Researcher: The target is a cohesin domain-containing protein: MRPVRVTVTGVDVSAPIPIDQYLNPTNVGLGVDILTGTATYTVEHTFDDVFDENFNPATATWFPHPTLQGQVADADGNYAFPPTAVRLNVTVSSGGDVRLNLIQAGAID

The starting minibinder is: SDEKSLADLRRTLEKYKENEEYYDSDFYYEQALKIIEADIEKVGKKRGKDSELYKQFVELYDEWKAFYEEWKKKKANQ

Folding the sequences together gives this model.
Amino acid sequence: MRPVRVTVTGVDVSAPIPIDQYLNPTNVGLGVDILTGTATYTVEHTFDDVFDENFNPATATWFPHPTLQGQVADADGNYAFPPTAVRLNVTVSSGGDVRLNLIQAGAID
Amino acid sequence: SDEKSLADLRRTLEKYKENEEYYDSDFYYEQALKIIEADIEKVGKKRGKDSELYKQFVELYDEWKAFYEEWKKKKANQ
Repeated sequence: MRPVRVTVTGVDVSAPIPIDQYLNPTNVGLGVDILTGTATYTVEHTFDDVFDENFNPATATWFPHPTLQGQVADADGNYAFPPTAVRLNVTVSSGGDVRLNLIQAGAID
Repeated sequence: SDEKSLADLRRTLEKYKENEEYYDSDFYYEQALKIIEADIEKVGKKRGKDSELYKQFVELYDEWKAFYEEWKKKKANQ
């Protein structure tokens, strides 16, 4: 899968980014940049089926990334297990634009 | 800008008030207060403590702290 980038302005959550659960081995690279201002953010993941017609990100179960939670600076991490989707959650913002870069290497690198 | 920062922090507080079940950790409130404290110091040095913007940031800090204290009381009773 090509790199995915999402940017959140202010206090908000990004759209869910589906993870390719059939890539082997699972290794999802994560990089978060605070582009402007200051912000506190958490990368979140779900195991709920994001392709279900009844899926609603507002009521789905989201878990915080173990190290990319409550971050206040640029940081990186990974998932070595296959969640269904990942999102960026900006929980405090003072003029913040925060970008999540998500990379899941495939057979073509 | 400082004005965008103030607006963002006000909107953050409103989201917390509307979604207390979601923002269910001391950590969120403590980070917010730290950010506002930094903004107060910055605005105070840049514009002076008599500026209207400085007073607005201080007022917002007090609002956040009062809400956090009430939220803590609710959690302690659970």

Modeller: All structures and binding effects here are predictions from modelled interfaces, not measurements.

Researcher: Can a binder with Lys4Gln and Tyr22Met out-bind the starting design?

Modeller: No, they are predicted to tie. In the binder's first helix, Gln4 only grazes target Gly95, which lysine rested against. In the following loop, Met22 loses tyrosine's hydrogen bond to target Asn89. Neither contact seems essential here, and the starting design remains our template.

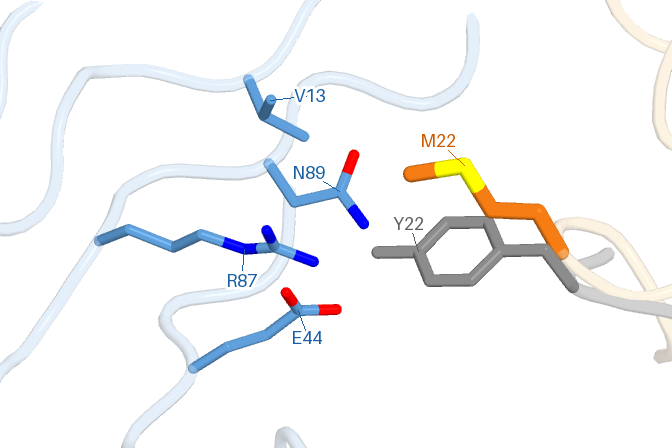
Tyr22Met near target Val13, Arg87 and Asn89, with the old side chain gray, the new one orange and target residues blue. These views use one predicted model apiece and draw its polar contacts as dashes; the discussion ignores those that don't recur across predictions.

Researcher: Would ordering Phe27Met with Ala32Leu give me a better binder?

Modeller: No, a far worse one, by prediction. In the binder's second helix, Phe27 lies against target Thr40 and Gly70, and Ala32 against target Val92. The variant has no reliable placement. Leucine may crowd a spot sized for alanine, but the two effects can't be separated.

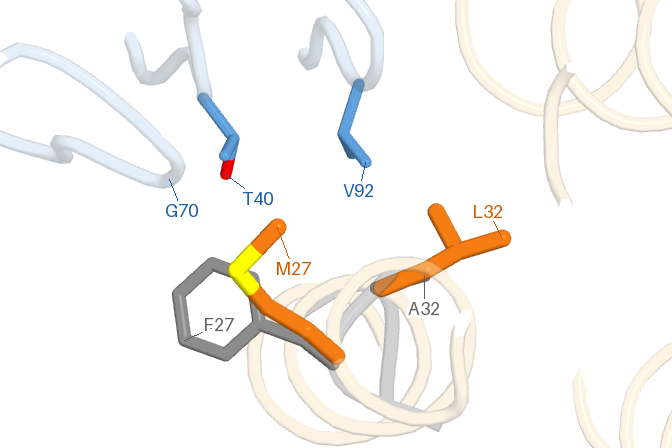
Phe27Met and Ala32Leu with target Thr40, Gly70 and Val92.

Researcher: Consider Asp8Thr. Does it raise, lower or preserve binding?

Modeller: It raises predicted binding. Aspartate, in the first helix, hydrogen-bonds to target Ser93 and the backbone of Gly95. Threonine bonds to both backbones and nestles against Gly95, perhaps fitting closely without the cost of burying a charge. Binder Tyr23 also gains contact with target Val11, while binder Ala32 leaves target Val92. This becomes the template.

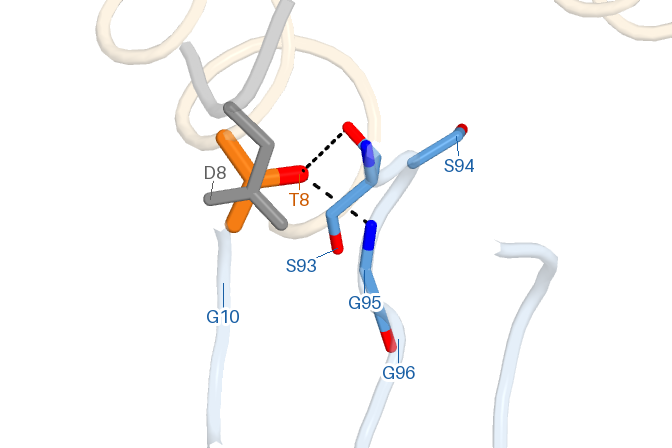
Asp8Thr beside target Ser93, Ser94 and Gly95.

Researcher: I'm curious whether Lys4Ile leaves the target bound more firmly.

Modeller: No, less firmly in the model. In this template, Lys4 touches target Gly95 and forms a salt bridge with target Asp97. Isoleucine hardly reaches the glycine and cannot pair with the acid. The earlier glutamine variant tied, but its template lacked that bridge.

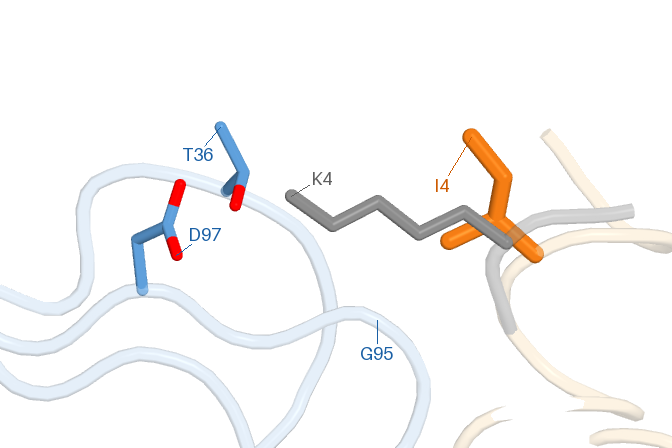
Lys4Ile near target Gly95 and Asp97.

Researcher: Can the Phe27Lys variant out-bind the template?

Modeller: No, the prediction is a tie. The ring's contacts with target Thr40 and Gly70 go, and lysine finds no lasting partner. However, binder Gln31 and Ile35 pick up target Thr40 and Thr38, respectively, which may compensate. We keep Phe27.

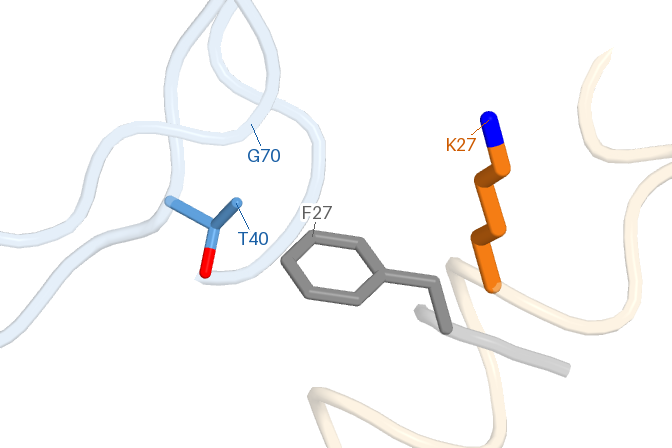
Phe27Lys with target Thr40 and Gly70.

Researcher: Would ordering Tyr28Arg get me a better binder?

Modeller: No, it is expected to be worse. Both residues reach target Thr91 from the second helix, and binder Ala32 even regains target Val92, so the contacts don't explain the loss. An aromatic ring may suit this uncharged patch better than a flexible, charged chain.

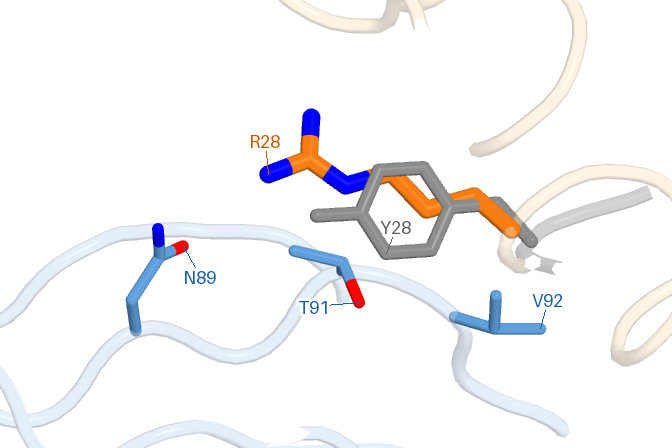
Tyr28Arg near target Asn89, Thr91 and Val92.

Researcher: Consider Leu9Trp with Tyr23Val. What happens to binding?

Modeller: Predicted binding falls sharply. Binder Leu9, in the first helix, covers target Ser93 and Ser94, while Tyr23, in the binder's loop, touches target Val11 and Thr91. The variant's position is uncertain. Tryptophan could be too bulky, valine too short, or both.

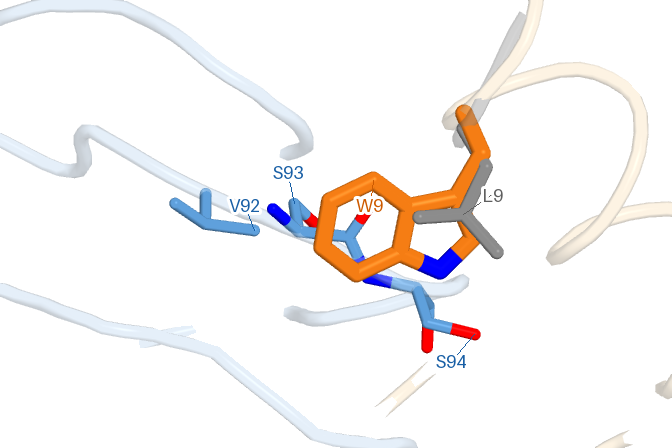
Leu9Trp, overlaid on the template's pose, with target Val92, Ser93 and Ser94.

Researcher: Do Ser5His and Lys15Gln together hold the target more firmly?

Modeller: No, far less firmly, as modelled. Both sit in the binder's first helix, where Ser5 hydrogen-bonds to target Ser94, and Lys15 lies along target Val11 and bonds to its backbone. No dependable complex emerges. Histidine may not fit serine's space, and glutamine has less reach than lysine; either could be responsible.

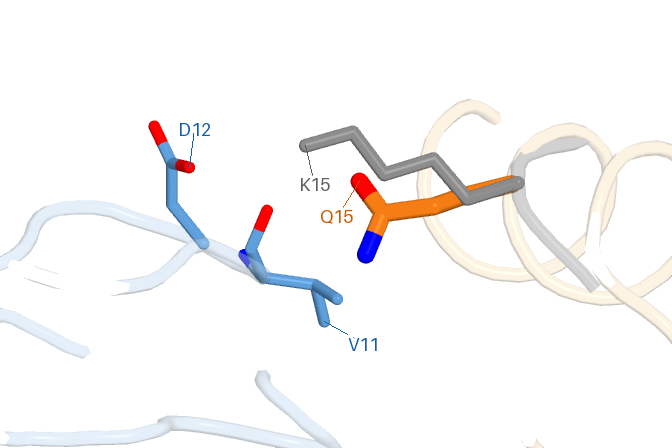
Lys15Gln, overlaid on the template's pose, near target Val11 and Asp12.

Researcher: Can Lys15Asp out-bind the template?

Modeller: No, it is predicted to fall far short, with no clear binding arrangement. Aspartate probably cannot replace lysine's long chain or its hydrogen bond at target Val11. It may also repel target Asp12, which formed a salt bridge with Lys15 in the starting design.

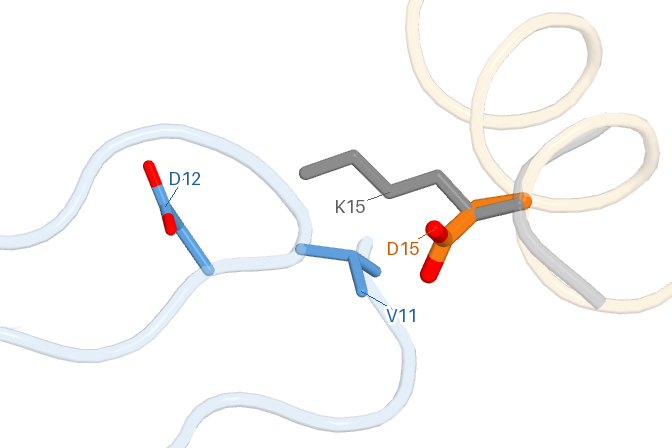
Lys15Asp, overlaid on the template's pose, beside target Val11 and Asp12.

Researcher: Would I get a better binder by ordering Leu9Gly with Tyr16Glu?

Modeller: No, a much worse one is predicted, and its docking is unresolved. Glycine removes the side chain covering target Ser93 and Ser94 and tends to loosen helices. Glutamate replaces a first-helix tyrosine that hydrogen-bonds to the backbone of target Thr91. Their shares of the loss are unknown.

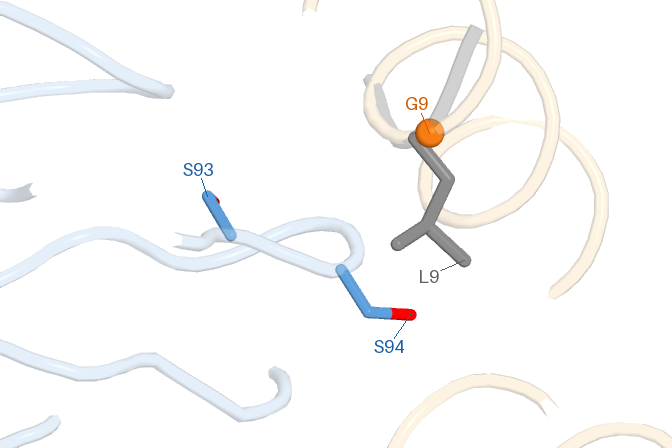
Leu9Gly, overlaid on the template's pose, with target Ser93 and Ser94.

Researcher: Consider Ile35Phe. Does binding rise, fall or hold?

Modeller: It rises in the prediction. From the second helix, isoleucine touches only target Val92, whereas phenylalanine spans target Thr38, Ala39, Val92 and Ser94. Binder Tyr28 gains Val92 too. The larger hydrophobic side chain seems to cover more of these strands, and this is our new template.

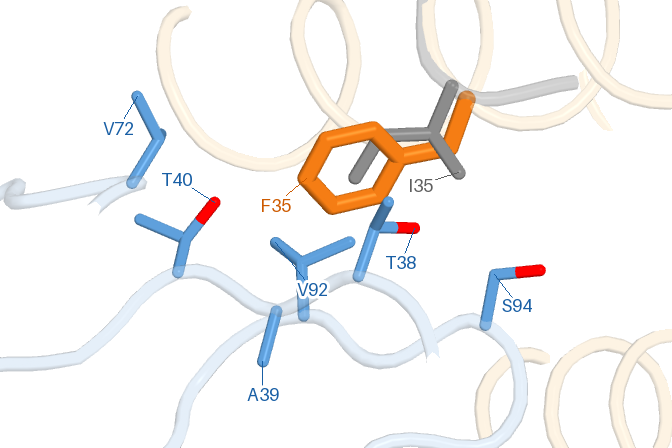
Ile35Phe among target Thr38, Ala39, Val92 and Ser94.

Researcher: I'm curious whether Ser5Asn with Thr8Asp gives a firmer grip.

Modeller: No, the modelled grip is far weaker, without a trustworthy pose. In the template, binder Ser5 hydrogen-bonds to target Ser94, and binder Thr8 fits against target Ser93 and Gly95. Asparagine adds bulk and aspartate restores a charge; this trial can't tell which matters.

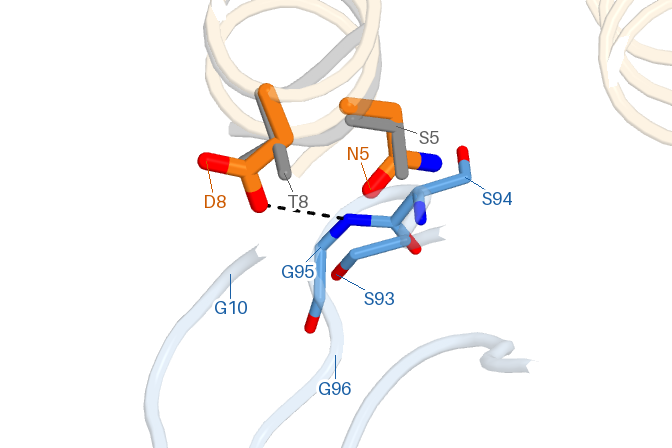
Thr8Asp and Ser5Asn near target Ser93, Ser94 and Gly95.

Researcher: Can Thr8Asp alone out-bind the template?

Modeller: No, its predicted binding is far weaker. Aspartate hydrogen-bonds to target Ser93 and Gly95 and touches Ser94, so it hardly lacks contacts, although binder Tyr28 loses target Val92. Burying the charge may cost more than those bonds repay. Since this change is harmful alone, the previous trial says little about Asn5.

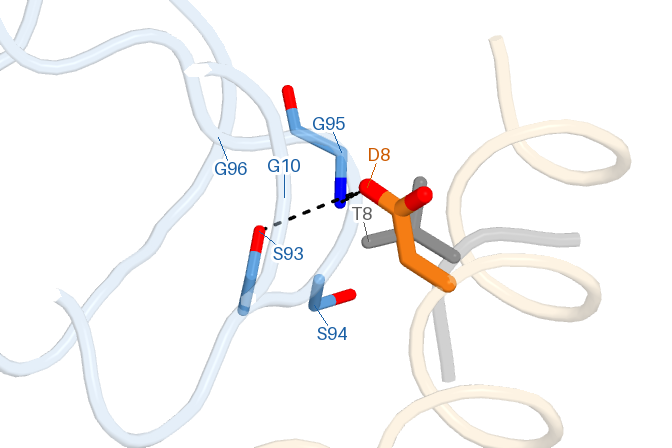
Thr8Asp with target Ser93, Ser94 and Gly95.

Researcher: Would ordering Lys65Leu give me a better binder?

Modeller: No, an equivalent one is expected. The position is in the binder's third helix, and neither side chain makes sustained contact with the target. The template keeps its lysine.

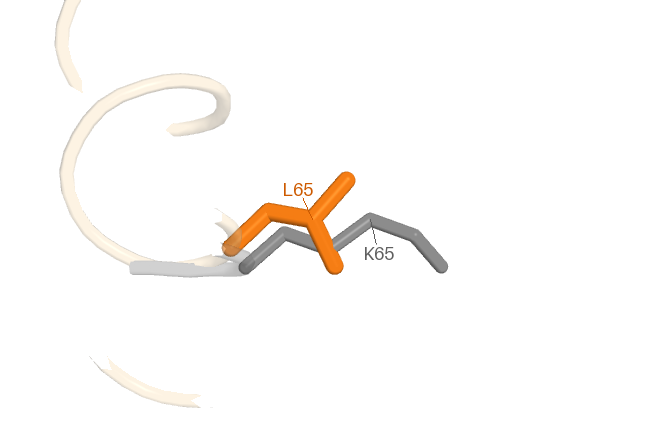
Lys65Leu, with no target residue close enough to be drawn.

Researcher: Consider Phe27Tyr. Does it raise, lower or preserve binding?

Modeller: It preserves predicted binding. Tyrosine stays against target Gly70 and adds a hydrogen bond to its backbone, but gives up target Thr40. That looks like an even trade, and the template is unchanged.

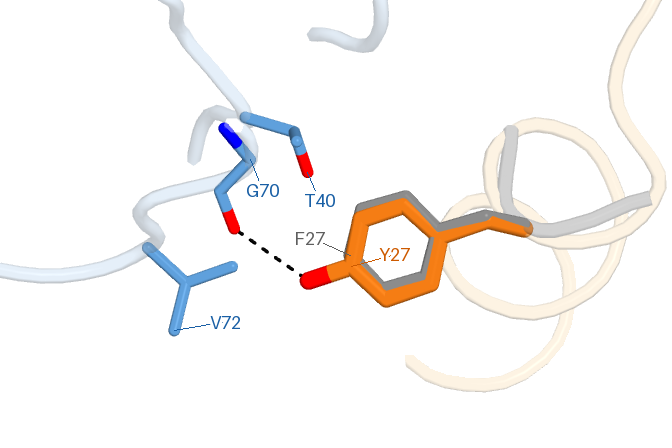
Phe27Tyr near target Thr40, Gly70 and Val72.

Researcher: Does Tyr16Lys leave the target bound more firmly?

Modeller: No, much less firmly by prediction, and the binder finds no convincing position. Tyrosine's rigid ring presumably holds its hydroxyl in place at the backbone of target Thr91. Both charged, flexible replacements have appeared in poor variants, though only lysine was tried alone.

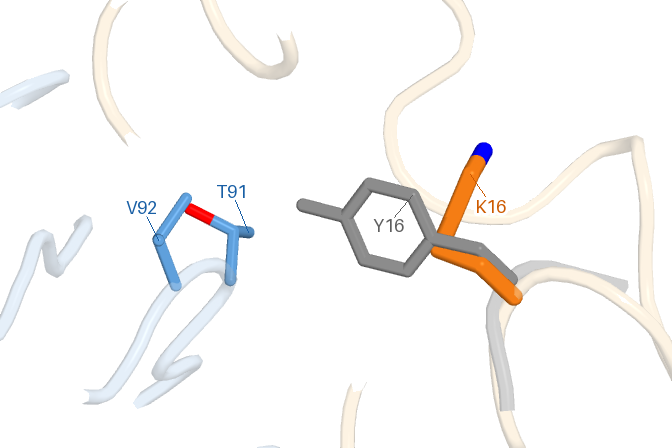
Tyr16Lys, overlaid on the template's pose, near target Thr91 and Val92.

Researcher: Can Phe27Tyr with Phe35Met out-bind the template?

Modeller: Yes, it is predicted to. Tyr27 again bonds to the backbone of target Gly70. Met35 keeps phenylalanine's target partners and adds Ser93, while binder Tyr23 gains target Thr91. Because Phe27Tyr alone tied, the gain probably involves methionine moulding to the strands, though it may need both changes. Both enter the template.

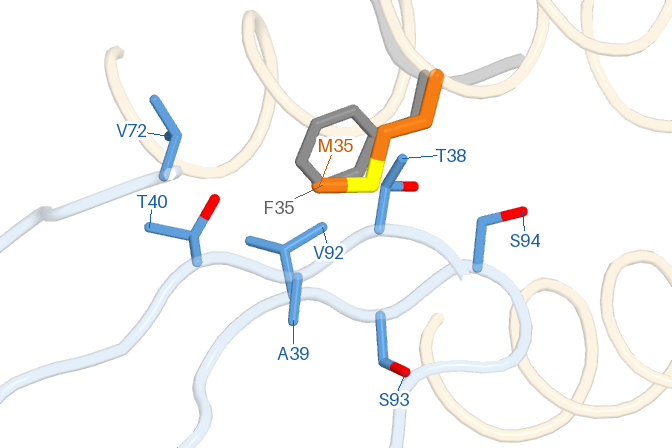
Phe35Met among target Thr38, Ala39, Val92, Ser93 and Ser94.

Researcher: Would ordering Tyr28Arg on this template give me a better binder?

Modeller: No, the model makes it far worse. Tyrosine now covers target Thr91 and Val92, and arginine keeps only Thr91. Losing that hydrophobic contact may explain why the penalty is larger than before.

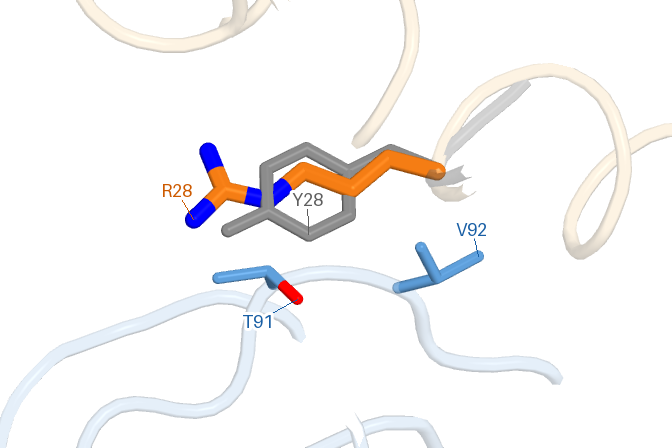
Tyr28Arg with target Thr91 and Val92.

Researcher: Consider Thr8Met. What does it do to binding?

Modeller: It lowers predicted binding greatly, leaving the pose in doubt. Threonine sits against target Gly95 and hydrogen-bonds to its backbone. Methionine is longer and has no hydroxyl, so being uncharged is apparently not enough here.

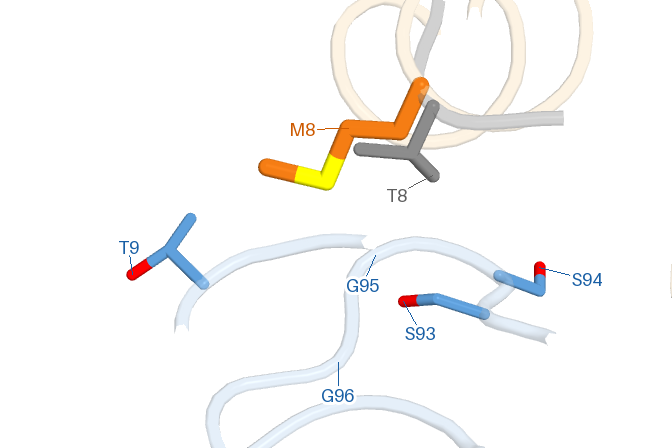
Thr8Met, overlaid on the template's pose, near target Ser93, Ser94 and Gly95.

Researcher: Which design is best overall?

Modeller: The one carrying Asp8Thr, Phe27Tyr and Ile35Met. It is predicted to bind far better than the starting design, with a confidently modelled interface.

Its sequence is: SDEKSLATLRRTLEKYKENEEYYDSDYYYEQALKMIEADIEKVGKKRGKDSELYKQFVELYDEWKAFYEEWKKKKANQ

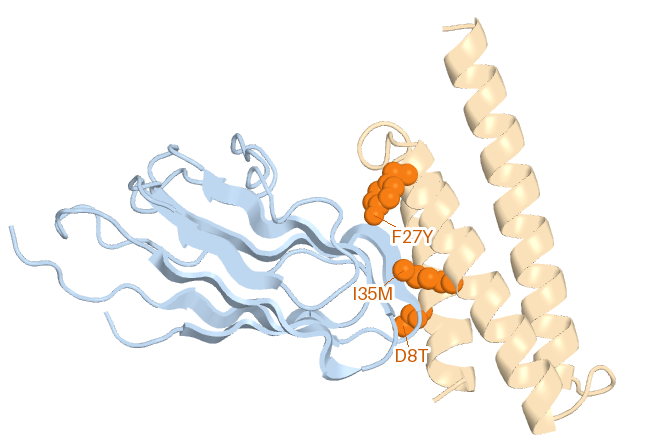
The final complex, with the target pale blue, the binder pale orange and side chains that differ from the start as orange spheres.

Researcher: What does this target want from a binder?

Modeller: The predictions favor close, mostly uncharged coverage of the target's strand from Thr91 to Ser94 and the adjoining Gly95. Binder position 8 does best with small, polar threonine. Position 35 favors a hydrophobic side chain that also reaches target Thr38 and Ala39, with methionine in the best design. Binder Tyr16 and Tyr28 supply a backbone hydrogen bond and aromatic packing, respectively, around target Thr91.

Lysine is favored at binder position 15, against target Val11, and at 4, where it can pair with target Asp97. Binder Ser5, Leu9, Tyr23 and Ala32 are sensible to keep, although they were changed only in pairs, and binder Asp39 hydrogen-bonds to target Ser94 but was never varied. Binder positions 27 and 65 look tolerant, as may 22.

The predictions argue against aspartate or methionine at binder position 8, isoleucine at 4, aspartate at 15, and charged replacements for the tyrosines at 16 and 28.